# A nanobody against a seahorse CARD protein

The surface this nanobody covers is made of helical segments and an adjoining loop on a CARD domain-containing protein from the seahorse Hippocampus comes. The structures here, and every verdict on binding, come from computation rather than experiment.

Target sequence: LLDEELRRVSTDFAERVSAEVTNQLLSDLLGASLNEGERDAIIQGHVIQTHRARALIDTVRKKGPEASRIMIFHLERRDSTLHGHLGLPRIPTPQAAKIPQALKQETSLN

Starting nanobody: DVQLVESGGGLVQPGGSLRLSCAASESTFDLYSMAWYRQGPGEQRELVAVITGGGTANYADSVKGRFTISRDNAKNMVYLLMSNLRPEDTAVYYCNRGIYSPWGQGTQVTVSS

Predicted structure:
Amino acid sequence: LLDEELRRVSTDFAERVSAEVTNQLLSDLLGASLNEGERDAIIQGHVIQTHRARALIDTVRKKGPEASRIMIFHLERRDSTLHGHLGLPRIPTPQAAKIPQALKQETSLN
Amino acid sequence: DVQLVESGGGLVQPGGSLRLSCAASESTFDLYSMAWYRQGPGEQRELVAVITGGGTANYADSVKGRFTISRDNAKNMVYLLMSNLRPEDTAVYYCNRGIYSPWGQGTQVTVSS
């Protein structure tokens, strides 16, 4: 339940992520986890960095496990220290997102 | 959940070396970054080094060039090789999978002349 992982870490993510990484993630997720309207709402609706970061992670997690998987993948690339600090799992490249059943704990719905 | 057991601490002189070990009891070890933290007397716990599942390492500025984190995914082990130790490295060292996992007892490192 990767969207539940994002919910669990959302406060610490928002407090710790930099503006630079937030902007990188907004760009990375456009066309994958976010449409332009959602990105614009995040940028235009929040001037305070912590609030913008919270809006980003909340928007992505509410779009479900696949959107959340993509965000976790990009967070590791953009800030592997924060990714590890939050205890998030490594995600294979998006083209290999449907890899072996060994990852089913992360996609299992209980 | 993951159980983590730290070992390898001890008393060393300044300039000395120690290798810390962290044993994990779990099957998805290579999916997660592993990290070493430390907590000195009266201080907050601080991140020292992190290593991703793929083997990429990052370090706190205070330990760059002196400490090396590594992992052996086949054995579910994480290591911290500490070289050129200084009195300010004195702390309890903890291994963890991030801040939401339970903390172990840690291993004491004391650097004293």
């Amino acid at each position: 339940l990767l969207d539940e992982e994002l919910r669990r870490v959302s406060t610490d993510f928002a407090e710790r992520v930099s503006a630079e990484v937030t902007n990188q993630l907004l760009s990375d997720l456009l066309g994958a986890s976010l449409n332009e309207g959602e990105r614009d709402a995040i940028i235009q609706g929040h001037v305070i960095q912590t609030h913008r970061a919270r809006a980003l992670i909340d928007t992505v997690r509410k779009k479900g496990p696949e959107a959340s998987r993509i965000m976790i993948f990009h967070l590791e690339r953009r800030d592997s220290t924060l990714h590890g600090h939050l205890g998030l799992p490594r995600i294979p490249t998006p083209q290999a997102a449907k890899i072996p059943q060994a990852l089913k704990q992360e996609t299992s719905l209980n | 959940d993951v159980q983590l057991v730290e070992s390898g601490g001890g008393l060393v002189q300044p300039g000395g070396s120690l290798r810390l070990s962290c044993a994990a009891s779990e099957s998805t070890f290579d999916l997660y970054s592993m990290a070493w933290y430390r907590q000195g007397p009266g201080e907050q716990r601080e991140l020292v080094a992190v290593i991703t599942g793929g083997g990429t390492a990052n370090y706190a500025d205070s330990v760059k060039g002196r400490f090396t984190i590594s992992r052996d995914n086949a054995k579910n082990m994480v290591y911290l090789l500490m070289s050129n130790l200084r009195p300010e490295d004195t702390a309890v060292y903890y291994c963890n999978r991030g801040i939401y996992s339970p903390w172990g007892q840690g291993t004491q490192v004391t650097v004293s002349s």

Numbering runs sequentially along each chain, without an antibody scheme. Replacements are always in the binder, and each trial is built on and compared with the best design so far.

## CDR2 and its surroundings

Does V50->I damage the interface? No, predicted binding benefits. In CDR2, V50 rests against the target's T81, and isoleucine extends that contact to G84. Glycine leaves the helix surface exposed, and the extra carbon probably helps cover it. I50 is carried forward.

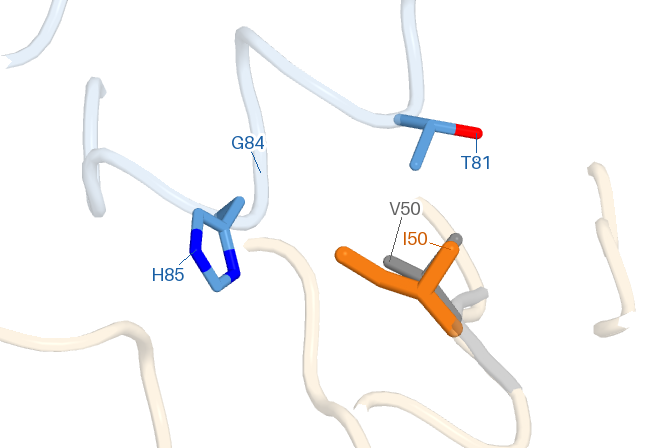
V50->I beside target T81, G84 and H85, with the old side chain gray, the new one orange and target residues blue. Here and below, any dashes link polar atoms that lie close in one sampled model; only those that persist from model to model count as bonds in the text.

Would T52->R, G54->W and G98->I together leave binding unaffected? No, predicted binding drops sharply. The original residues only graze the target: T52 at E76 and S80, G54 at R90, and CDR3's G98 at G84, H85 and G87. The variant has no reliable pose. Added bulk may crowd the interface, but no single replacement can be blamed.

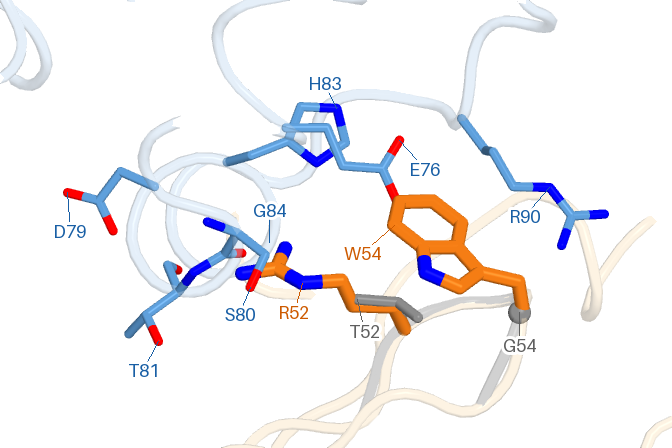
T52->R and G54->W overlaid on the earlier pose, with target E76, S80, G84 and R90 among the residues drawn.

## CDR3 and CDR1

Is Y100->R tolerated without loss of affinity? No, predicted affinity falls. In CDR3, Y100 packs against the target's V9, D12 and L86 and hydrogen-bonds to D12. Arginine forms a salt bridge with D12 and leans on R8, which apparently does not repay the lost aromatic packing.

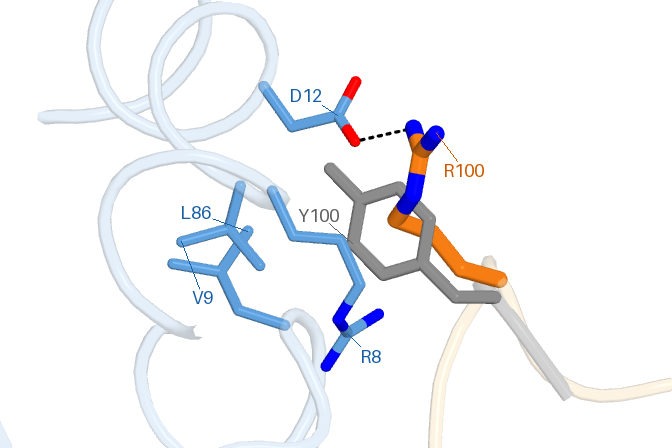
Y100->R with target R8, V9, D12 and L86.

Do L31->M, I99->N and Y100->R give the target a stronger partner? Yes, the model predicts a stronger one. In CDR1, M31 keeps leucine's backbone hydrogen bond to the target's R90. N99 keeps isoleucine's backbone bond and packing with target H85, but no longer packs on D12. R100 leaves the tyrosine's contacts for a salt bridge with target E5 and a hydrogen bond to the G87 backbone, despite lying near the positive R8. The binder's N58 loses its bond to target S80.

Since arginine alone did worse, its neighbors seem to matter. Perhaps N99 lets it settle differently, though that effect is not isolated. All three replacements are kept.

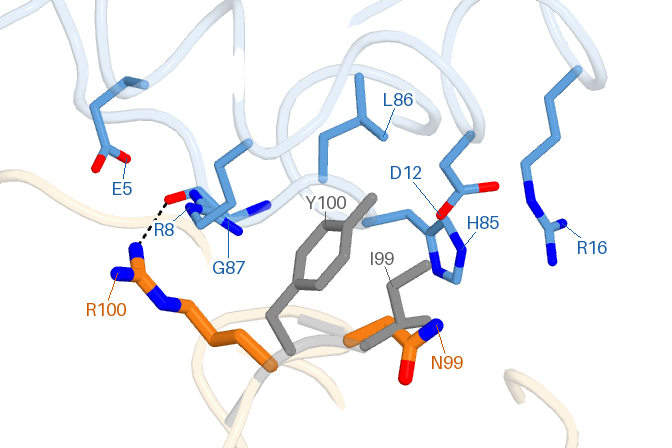
Y100->R and I99->N with target residues including E5, R8, D12, H85 and G87.

Do M31->E, S33->W and R97->T harm the interface? Yes, predicted binding suffers badly. Beforehand, M31 bonds to the target's R90 backbone, S33 sits against G84, and R97 brushes G84 and G87. Afterwards, no pose is convincing. Tryptophan may be too large for serine's place, but the three effects cannot be separated.

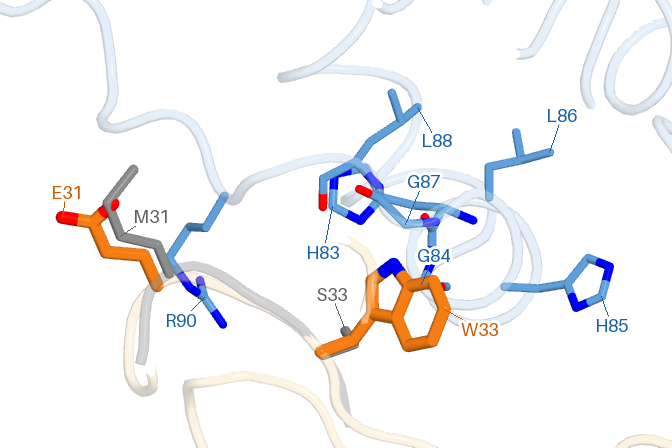
S33->W and M31->E overlaid on the earlier pose, near target G84, G87 and R90.

## Along the helix and loop

Is binding indifferent to N58->Y? No, it is predicted to fall steeply. In CDR2, N58 now hydrogen-bonds to the target's T81, whereas the tyrosine variant cannot be placed with confidence. A large ring probably cannot reproduce the short amide's geometry. N58 stays.

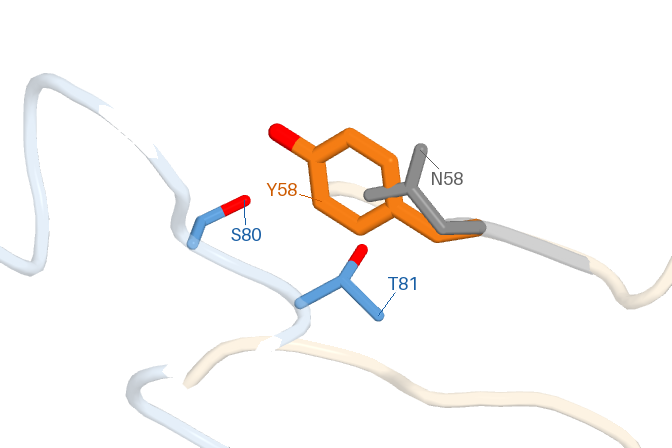
N58->Y overlaid on the earlier pose, beside target S80 and T81.

Can the design take N99->K and keep its affinity? No, the expected loss is large. Lysine retains asparagine's backbone bond and packing with the target's H85, and adds a salt bridge with D12 and a backbone hydrogen bond to R8. These attractive contacts do not explain the result, a reminder that more contacts need not mean a better design.

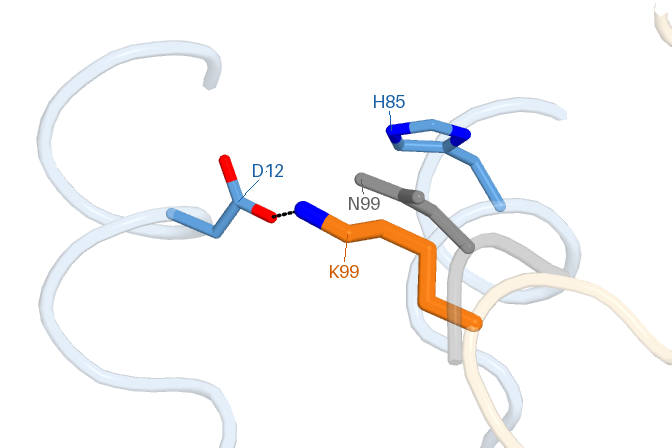
N99->K with target D12 and H85.

Does R97->S make a stronger partner? No, a far weaker one is predicted. R97 only skims the target's G84 and G87, and serine skims just G87. The larger changes are nearby in the binder: N99 trades packing on target H85 for a bond to D12, and R100 loses its E5 salt bridge while moving away from R8 and onto G87. R97 may therefore help hold CDR3 in shape.

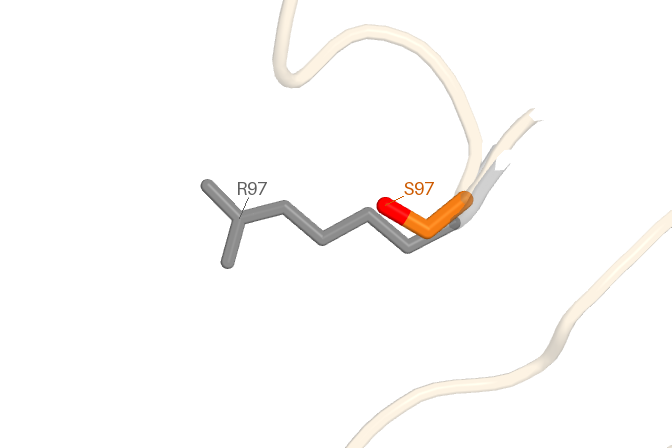
R97->S, with no target residue close enough to be drawn.

Does S33->N hurt the interface? Yes, modelled binding suffers severely. CDR1's serine lies against the target's G84, and with asparagine no dependable pose emerges. Together with the earlier tryptophan variant, this suggests there is little room here.

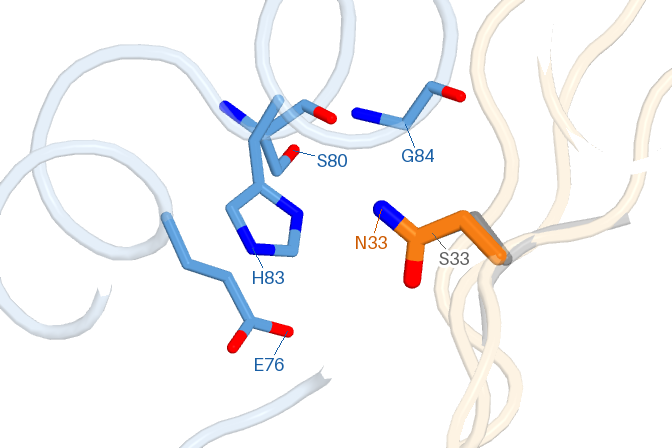
S33->N overlaid on the earlier pose, near target E76, S80, H83 and G84.

Would N99->D leave binding as it is? No, predicted binding drops a long way. Asparagine packs on the target's H85 and bonds to its backbone, while the similarly shaped aspartate yields no trustworthy pose. Repulsion from target D12 is plausible, but lysine also fared badly, so the safer inference is that this position prefers a neutral residue.

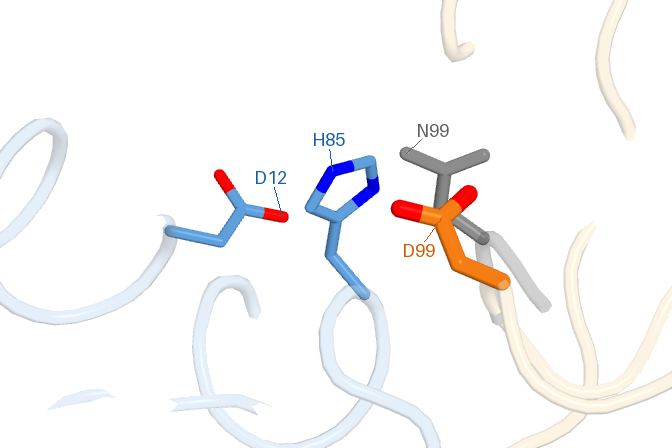
N99->D with target D12 and H85.

Is Y32->K tolerated? No, much of the predicted affinity is lost. CDR1's tyrosine lies across the target's G87, L88 and P89, and the lysine variant has no well-defined pose. A flexible, charged chain is probably a poor substitute for a flat ring on this largely nonpolar loop.

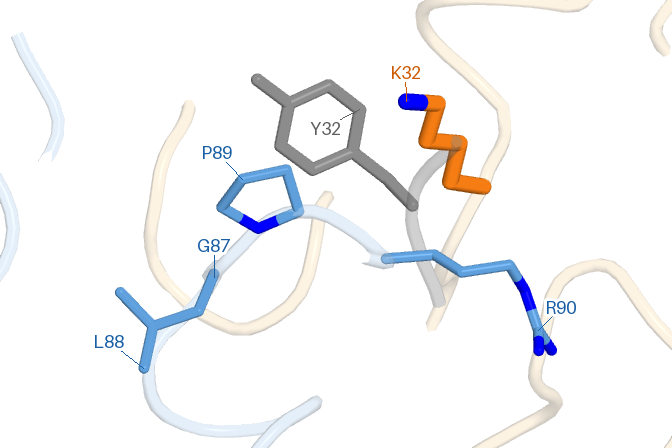
Y32->K overlaid on the earlier pose, beside target G87, L88, P89 and R90.

Does G53->T offer the target a stronger partner? Yes, according to the prediction. In CDR2, glycine hardly reaches the target's R90, whereas threonine packs against it and forms a hydrogen bond. A compact side chain with a hydroxyl and a methyl group suits both jobs. Elsewhere, the binder's R100 gains packing on target G87, and its S33 loses packing on G84. T53 joins the best design so far.

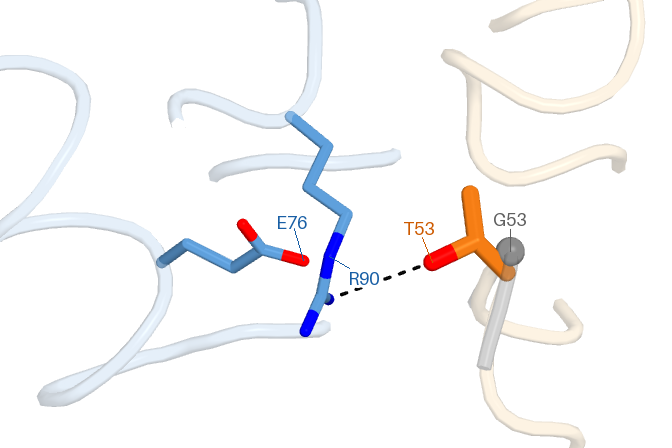
G53->T with target E76 and R90.

## CDR3 and the CDR2 flank

Is G98->T damaging? Yes, predicted binding suffers heavily. Where glycine makes only glancing contact, threonine packs on the target's G84 and H85 and bonds to the backbones of G84 and G87. The binder's S33 regains target G84, and its T53 bonds to E76. However, binder Y37 loses both its hydrogen bond and its packing with target H85, and binder Y32 loses G87. The new side chain seems to displace more valuable contacts than it creates.

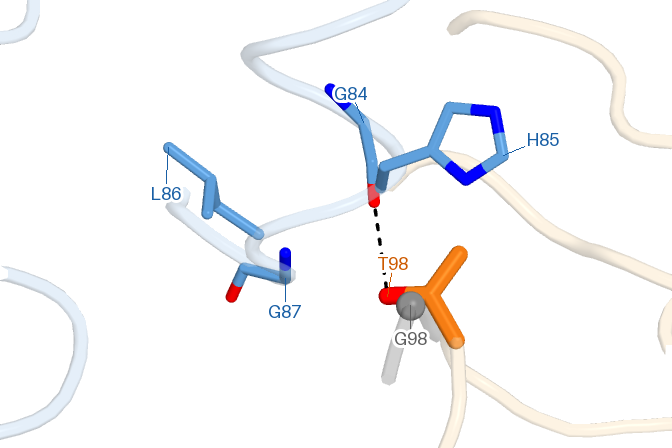
G98->T with target G84, H85, L86 and G87.

Would R100->W leave binding untouched? No, binding is expected to drop. Tryptophan keeps the packing on the target's R8 and removes the like-charge pairing, but gives up the E5 salt bridge and the contacts with G87. The binder's R97 now bonds to the G87 backbone and itself comes close to R8. In this setting, arginine's polar contacts appear to be worth more than a large ring. R100 stays.

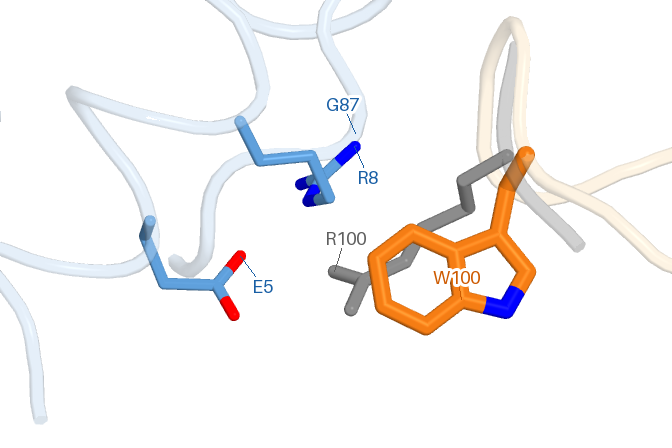
R100->W with target E5, R8 and G87.

Does affinity survive N58->D? No, the computed loss is large. Aspartate keeps asparagine's hydrogen bond to the target's T81, so that contact does not explain the drop. Farther away, the binder's N99 loses its backbone bond to target H85 and R100 loses packing on G87, although S33 regains G84. The charge may shift how the whole nanobody sits.

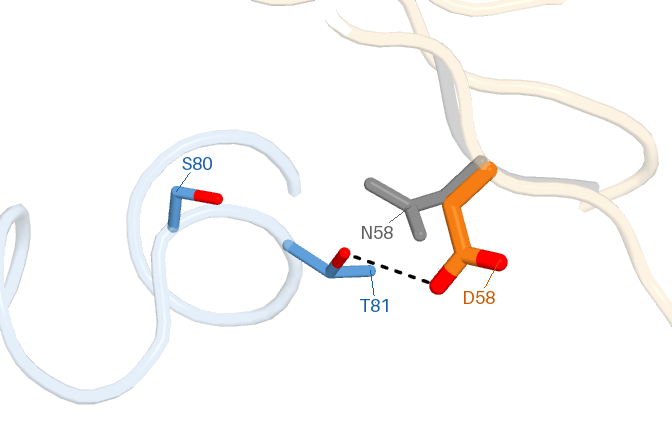
N58->D with target S80 and T81.

Does I50->V produce a stronger partner? No, the prediction is for a roughly equivalent one. Isoleucine packs on the target's G84, while valine only brushes S80, T81 and G84. The extra carbon that helped earlier seems to matter less now, perhaps because other contacts hold the pose. I50 is retained.

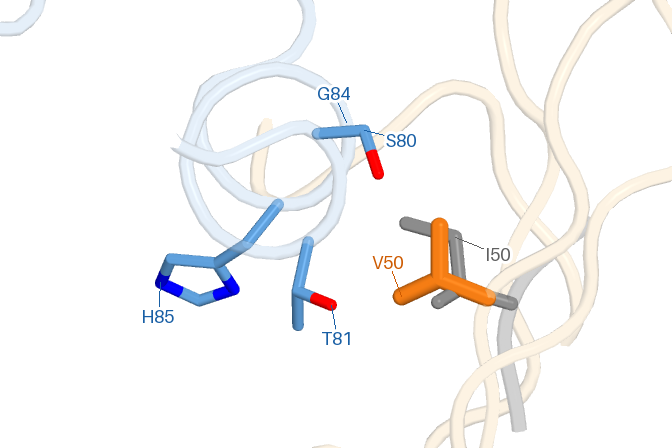
I50->V with target S80, T81, G84 and H85.

## What this target wants from a binder

The best design overall carries L31->M, V50->I, G53->T, I99->N and Y100->R. Its predicted binding is far better than the starting nanobody's, and its interface is modelled with confidence.

Final sequence: DVQLVESGGGLVQPGGSLRLSCAASESTFDMYSMAWYRQGPGEQRELVAIITTGGTANYADSVKGRFTISRDNAKNMVYLLMSNLRPEDTAVYYCNRGNRSPWGQGTQVTVSS

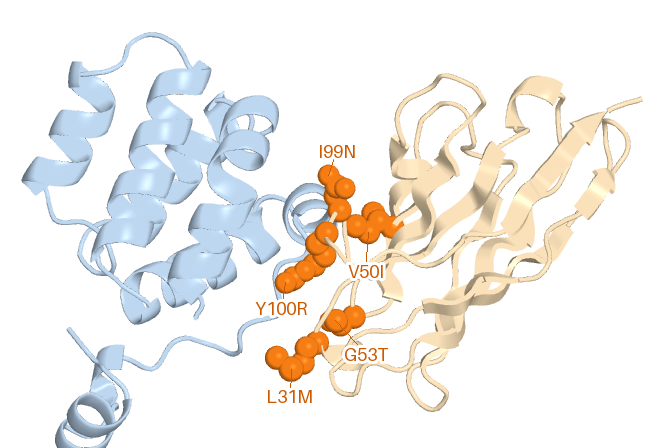
The final complex, with the target pale blue, the binder pale orange and side chains that differ from the start as orange spheres.

The predictions favor a binder that closely follows the target from T81 to R90. Along the helix, the binder's neutral N58 bonds to T81, and a branched hydrophobic residue at position 50 lies by G84. Target H85 is held by the framework residue Y37 and by an uncharged residue at binder position 99, whose backbone bonds to it.

On the target's loop, the predictions favor aromatic Y32 across G87 to P89, with compact, polar T53 and the backbone of residue 31 engaging R90. Binder R100 reaches target E5 and G87, but is favored only in the company of M31 and N99.

They also favor keeping the binder's S33 small, G98 free of a side chain and R97 in place, even though these touch the target lightly. The changes to avoid are a charge at binder position 32 or 99, an acid or bulky ring at 58, and added bulk that wins new contacts at the expense of the hold on target H85.